Designing a minibinder against a cold-shock protein

The target is a cold-shock protein with this sequence: MTQHGIVKFFNTEKGYGFIKPDDGGRDIFVHVTAVSRAGLPSLDQGQKVAFEIEPDKKGKGPKAVNLVVLPGA

The starting design is a minibinder of 79 residues: SLEDREDSLAYKLLDKLASEALKIVKKEKKKDPNLDMAAAMRKIVEKRVIARGLAHILKKFPVQIDQYINAVIEFDEAQ

The site centers on aromatic side chains displayed by the target's strands: Phe9, Tyr16, Phe18 and Phe29. Around them lie polar and charged target residues, including Lys8, Asn11 and Lys20 in strands and Lys14, Asp27, Gln45 and Lys60 in loops. The binder meets this surface with helices 1 and 4. Its Tyr11, Gln64, Gln67, Tyr68 and Ala71 cover the rings, while its Asp4, Asp7 and Glu74 form salt bridges with the target's lysines.

All structures and changes in binding described here come from computation, not from experiment. Each variant carries substitutions in the binder and is compared with the current lead, the best design up to that point.

1. Ser8Arg + Ser19Asp, both in helix 1, ranks better than the starting design. Ser8 hydrogen-bonds to target Gln45 and the backbone of target Lys8; arginine keeps the Gln45 bond and lies against both residues. At position 19, a hydrogen bond to target Lys14 becomes a salt bridge. Added packing and charge pairing may each help, but their shares cannot be separated. This variant becomes the current lead.

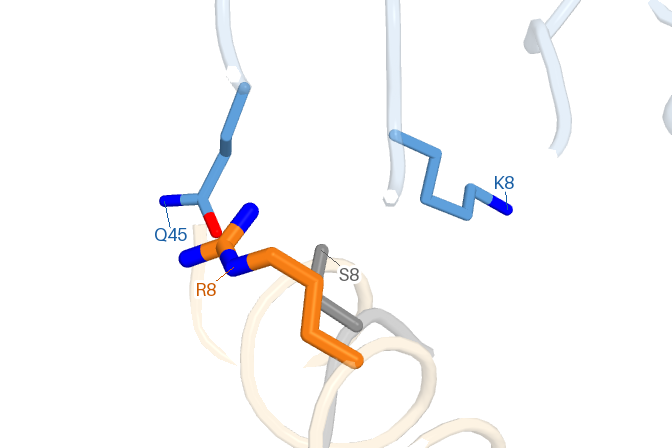
Ser8Arg beside target Lys8 and Gln45, with the old side chain in gray, the new one in orange and target residues in blue. In every panel, a dashed line is a polar contact in that particular model; some don't hold up in repeat predictions, and the text doesn't count them.

2. With Arg8Gln + Tyr11Val, predicted binding is greatly reduced. In the current lead, Tyr11 of helix 1 rests against target Lys8, Phe9 and Phe18 and hydrogen-bonds to target Asp27. Valine has neither the ring nor the hydroxyl for that role. However, the variant cannot be placed reliably on the target, so its contacts are unknown, and either substitution could be responsible.

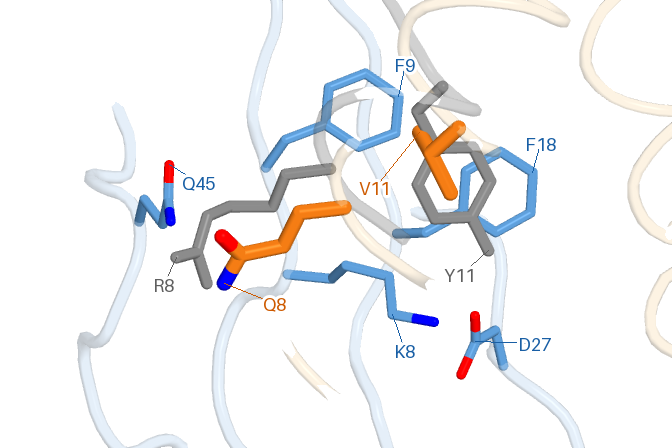
Arg8Gln + Tyr11Val, with target Lys8, Phe9, Phe18, Asp27 and Gln45.

3. Phe75Tyr, in helix 4, ranks far better and is carried forward. Either ring lies against target Lys14, and elsewhere binder Asp15 loses its hydrogen bond to target Tyr16. These contacts do not explain the gain, although a hydroxyl-bearing ring may be better suited to this charged target loop.

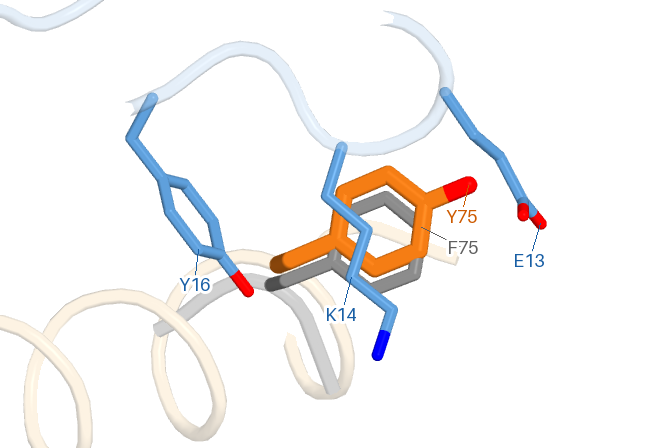
Phe75Tyr near target Glu13, Lys14 and Tyr16.

4. Arg8Asn sharply reduces predicted binding. Asparagine still hydrogen-bonds to the backbone of target Lys8 and touches target Gln45, but it no longer packs against Lys8. This suggests that arginine's long side chain supplies useful surface contact that a short polar group cannot, even with the hydrogen bond intact.

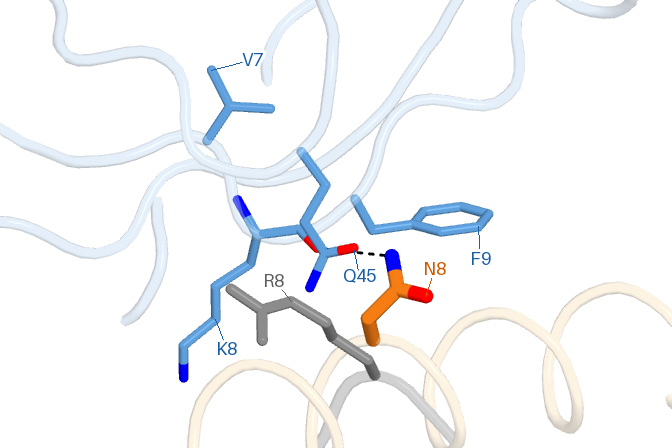
Arg8Asn among target Val7, Lys8, Phe9 and Gln45.

5. The helix 4 variant Gln64His ranks far worse. Both side chains contact target Phe18, but only glutamine hydrogen-bonds to the backbone of target Asp27. The stiffer histidine probably suffers from giving up a polar contact without replacing it. New contacts from binder Asp4 and Asp15 do not make up the difference.

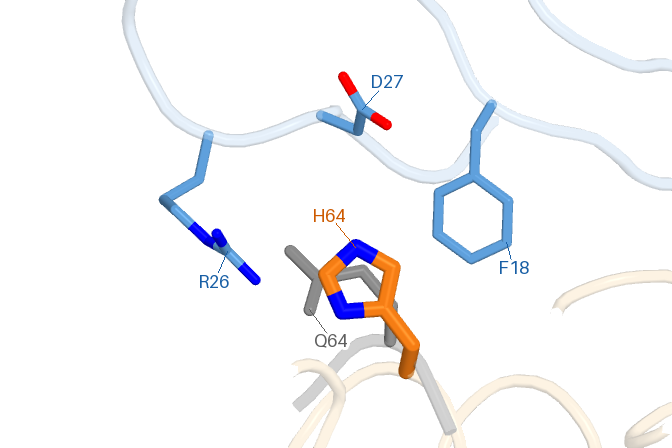
Gln64His with target Phe18, Arg26 and Asp27.

6. Predicted binding is strongly reduced by Arg8Glu + Lys12Thr. Glutamate touches and hydrogen-bonds to target Gln45 but, like asparagine, loses the packing against target Lys8. One turn along helix 1, Lys12 leans on target Phe9, which threonine only grazes. Shorter side chains and lost positive charge may both contribute. The current lead keeps Arg8 and Lys12.

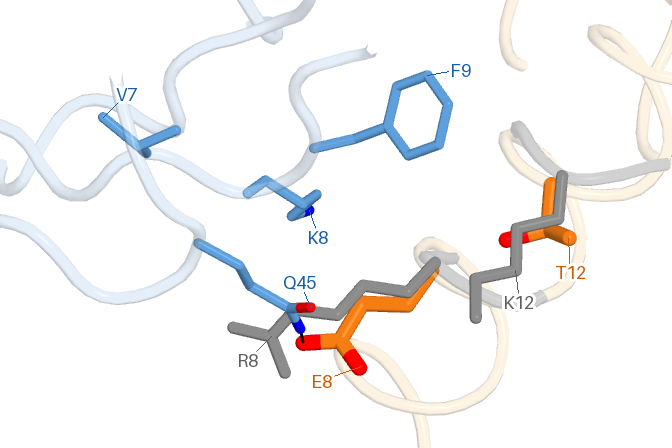
Arg8Glu + Lys12Thr beside target Val7, Lys8, Phe9 and Gln45.

7. Tyr68Ile greatly improves predicted binding. From helix 4, tyrosine contacts target Phe9 and Tyr16 and hydrogen-bonds to target Asn11; isoleucine instead sits against target Tyr16 and Phe18. A compact aliphatic group seems to fit these rings better, even at the cost of a hydrogen bond. Binder Asp4 also gains a salt bridge to target Lys8, and binder Asp15 regains its bond to target Tyr16. Ile68 joins the current lead.

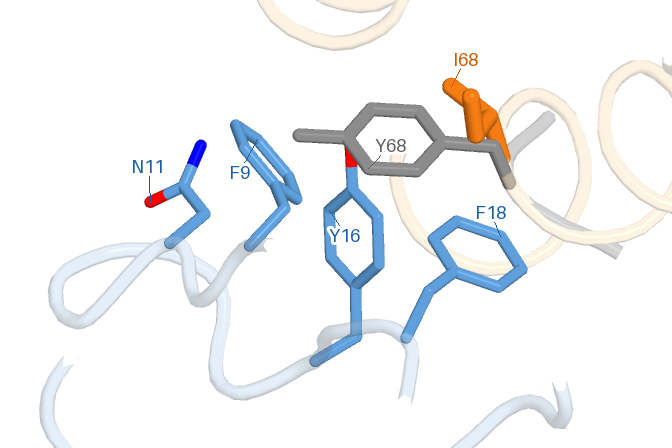
Tyr68Ile among target Phe9, Asn11, Tyr16 and Phe18.

8. Gln67Asn leaves predicted binding essentially unchanged. Glutamine reaches from helix 4 to target Phe29 and hydrogen-bonds to the backbone of target Lys60 and Pro62. The shorter amide loses those bonds while adding contact with target Phe18. Either the exchange is even or the bonds contribute little, and Gln67 stays.

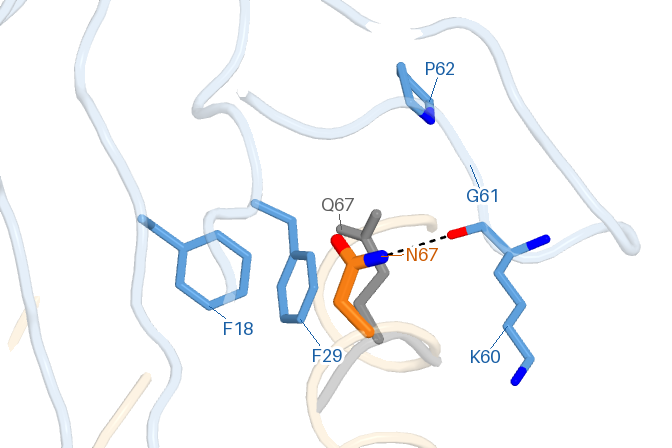
Gln67Asn with target Phe18, Phe29, Lys60, Gly61 and Pro62.

9. Asp7Trp, in helix 1, ranks worse. Aspartate forms a salt bridge with target Lys8, though it lies near the like charge of target Asp27. Tryptophan packs against target Lys8 and Lys20, and binder Asp4 loses its hold on that Lys20. A large neutral ring appears to be a poor trade for charge pairing here.

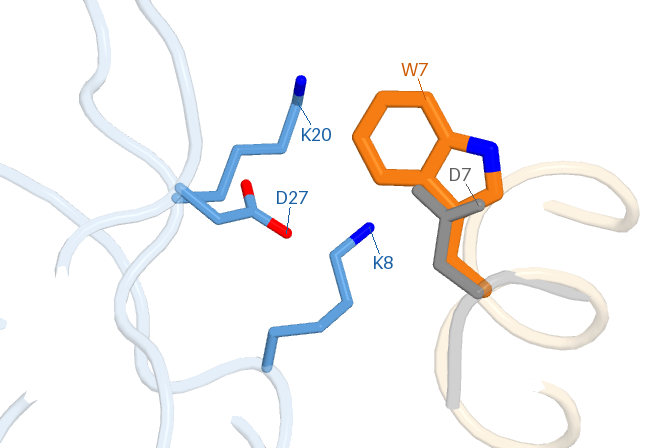
Asp7Trp near target Lys8, Lys20 and Asp27.

10. Phe61Trp ranks about level with the current lead and is not kept. This binder loop position makes only glancing contact with target Asp27, whichever ring it holds. The extra aromatic surface presumably has little to act on at the edge of the interface.

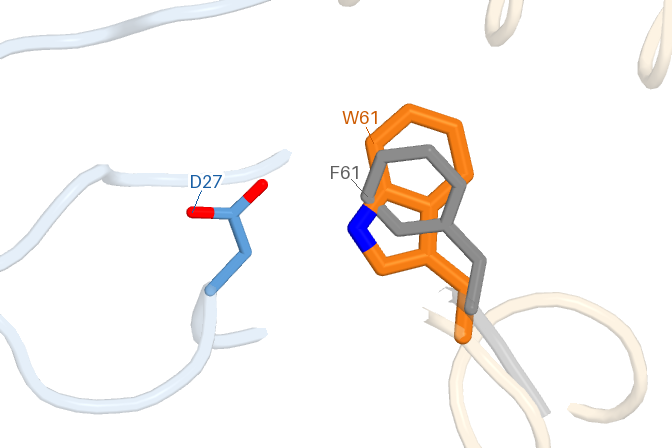
Phe61Trp and target Asp27.

11. For Gln67Tyr + Glu74Gln, both in helix 4, predicted binding is reduced. Tyrosine spreads over target Phe18, Phe29, Lys60 and Gly61, keeping the backbone bond to target Pro62 but not that to Lys60. Glu74 touches and hydrogen-bonds to target His31 in the current lead, whereas Gln74 finds no lasting partner. Neither substitution can be singled out, but broader packing evidently does not ensure a better rank.

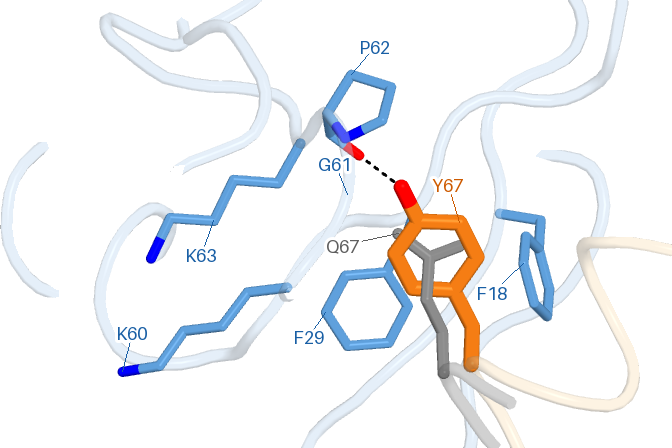
Gln67Tyr with target Phe18, Phe29 and Lys60 through Lys63.

12. Asp7Ser + Gln67Ile ranks worse than the current lead. Serine replaces the salt bridge to target Lys8 with a hydrogen bond. Isoleucine contacts target Phe18 and Phe29, but its side chain cannot bond to the target backbone. Since Gln67Asn gives up the same bonds without penalty, the lost charge at position 7 is a plausible cause, though this pair does not isolate it.

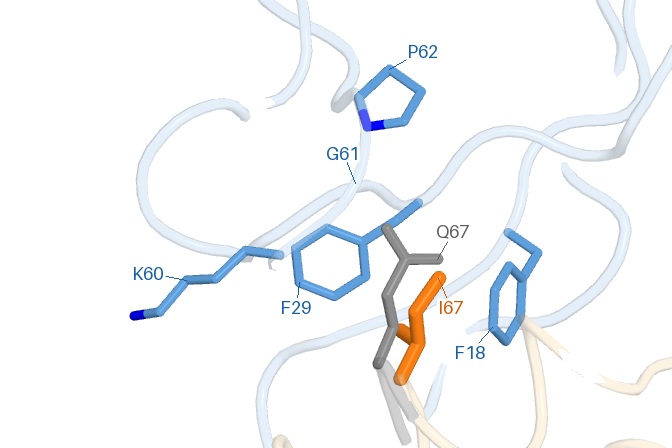
Gln67Ile beside target Phe18, Phe29, Lys60, Gly61 and Pro62.

13. Predicted binding is about the same with Val63Leu. This helix 4 valine only brushes target Gly61, and leucine makes no persistent contact at all. The position seems to contribute little to the interface, and Val63 remains.

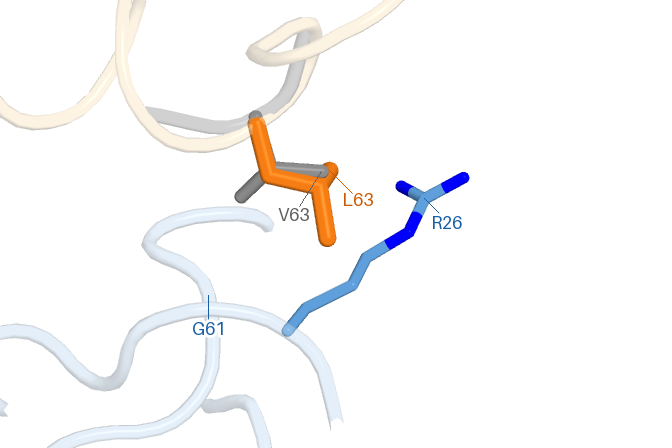
Val63Leu with target Arg26 and Gly61.

14. Tyr11Trp + Ile68Asn ranks far worse. Tryptophan keeps contact with target Phe9 and Phe18 and the hydrogen bond to target Asp27, but loses tyrosine's packing against target Lys8 and Asp27. Asparagine touches target Phe18 but loses target Tyr16. Placing a polar amide against the aromatic patch is probably costly, and the bulkier ring at position 11 may add to the damage.

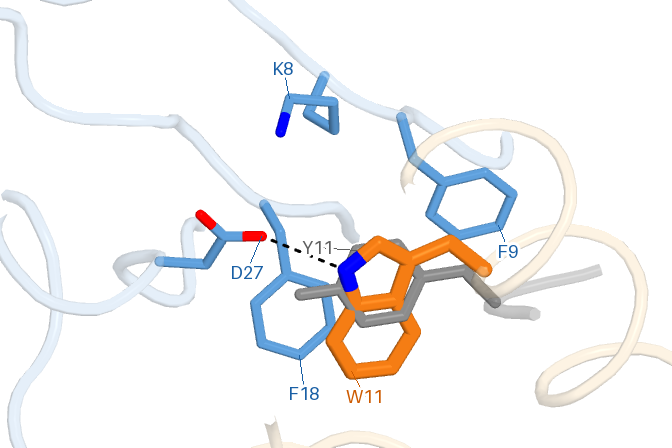
Tyr11Trp among target Lys8, Phe9, Phe18 and Asp27.

15. Gln64Glu makes no appreciable difference to predicted binding, so Gln64 is retained. Glutamate stays against target Phe18 and exchanges the backbone bond to target Asp27 for a salt bridge with target Arg26. Set beside Gln64His, this suggests that the position needs a polar partner but can accept a different one.

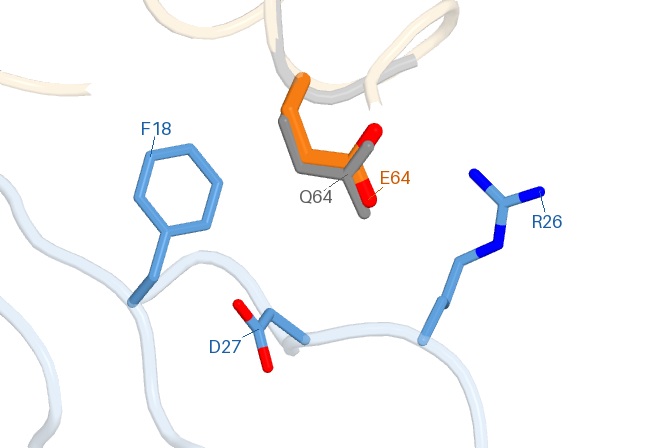
Gln64Glu near target Phe18, Arg26 and Asp27.

16. Asp19Glu ranks about the same as the current lead. Both acids form a salt bridge with target Lys14, and the longer glutamate also packs against it. With the charges already paired, extra length apparently adds little, and Asp19 stays.

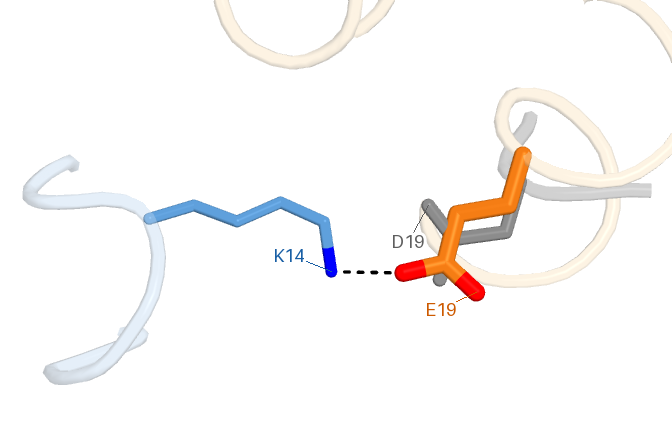
Asp19Glu beside target Lys14.

17. With Asp4Ser + Glu74Asn, predicted binding is roughly unchanged. Near the start of helix 1, serine gives up aspartate's salt bridges to target Lys8 and Lys20, while Asn74 loses contact with target His31. These interactions look dispensable, perhaps because water competes well for polar groups at the rim of an interface. Neither substitution is adopted.

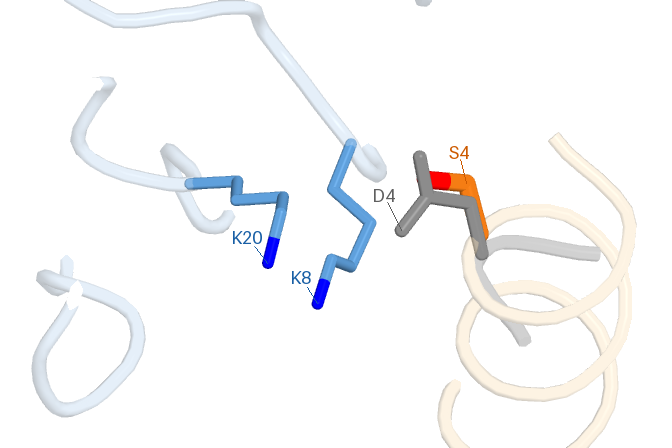
Asp4Ser with target Lys8 and Lys20.

18. Phe61Asn ranks neither clearly better nor worse and is set aside. The faint contact between this binder loop residue and target Asp27 disappears. Tolerance of both a large ring and a small amide implies that the target asks little of position 61.

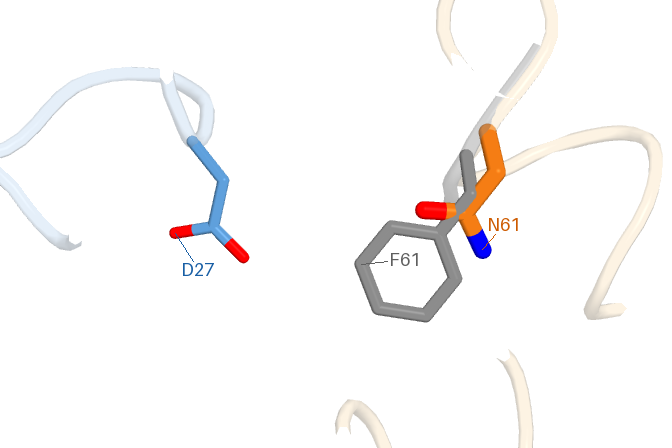
Phe61Asn and target Asp27.

19. Ile68Leu leaves predicted binding much as it is. Leucine rests against target Tyr16 and Phe18, just as isoleucine does, so hydrophobic character and size seem to matter more than where the side chain branches. The current lead keeps Ile68.

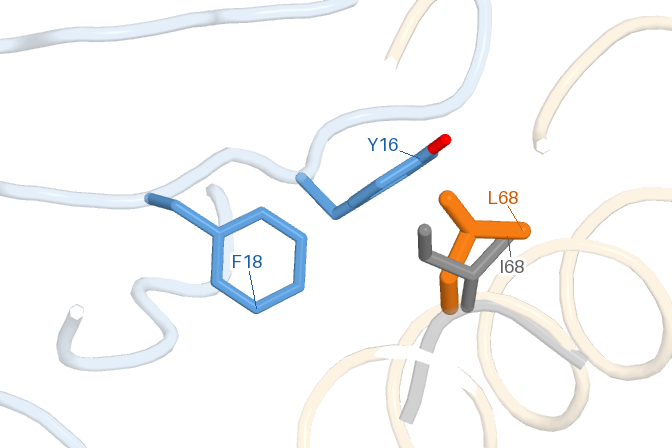
Ile68Leu beside target Tyr16 and Phe18.

The best design overall is variant 7, which carries Ser8Arg + Ser19Asp + Tyr68Ile + Phe75Tyr. It ranks far better than the starting design, and its interface is predicted with confidence.

Its sequence is: SLEDREDRLAYKLLDKLADEALKIVKKEKKKDPNLDMAAAMRKIVEKRVIARGLAHILKKFPVQIDQIINAVIEYDEAQ

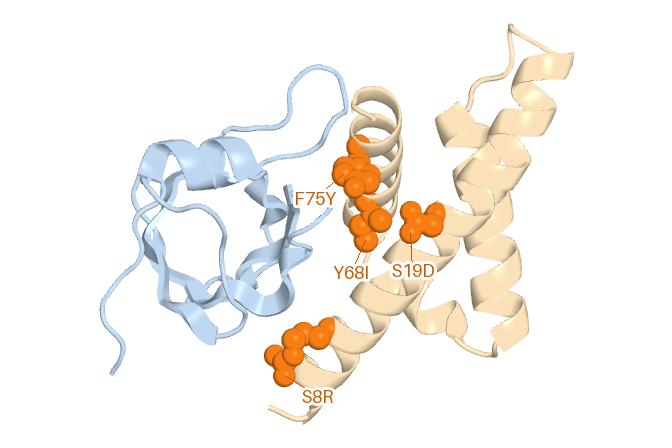
The final complex, with the target in pale blue, the binder in pale orange and side chains that differ from the start as orange spheres.

The predictions favor a binder that covers the target's aromatic patch with side chains of well-matched size. At binder position 68, that means isoleucine or leucine against target Tyr16 and Phe18. At position 75, tyrosine is strongly preferred to phenylalanine; in the final model it lies along target Glu13 and Lys14 and hydrogen-bonds to Glu13, which may explain its advantage. Binder Tyr11 and Lys12, both over target Phe9, appear worth keeping, although they are replaced only in paired substitutions.

Around this center, the predictions favor a long arginine at binder position 8 and a glutamine or glutamate at 64 that can touch target Phe18 while reaching a polar partner. They also favor aspartate at 7 facing target Lys8 and, less certainly, either acid at 19 facing target Lys14. Either amide serves at 67, and positions 4, 61, 63 and 74 tolerate some change. The clearest things to avoid are asparagine at 8, histidine at 64, tyrosine at 68 and tryptophan at 7, and a polar amide at 68 is also suspect.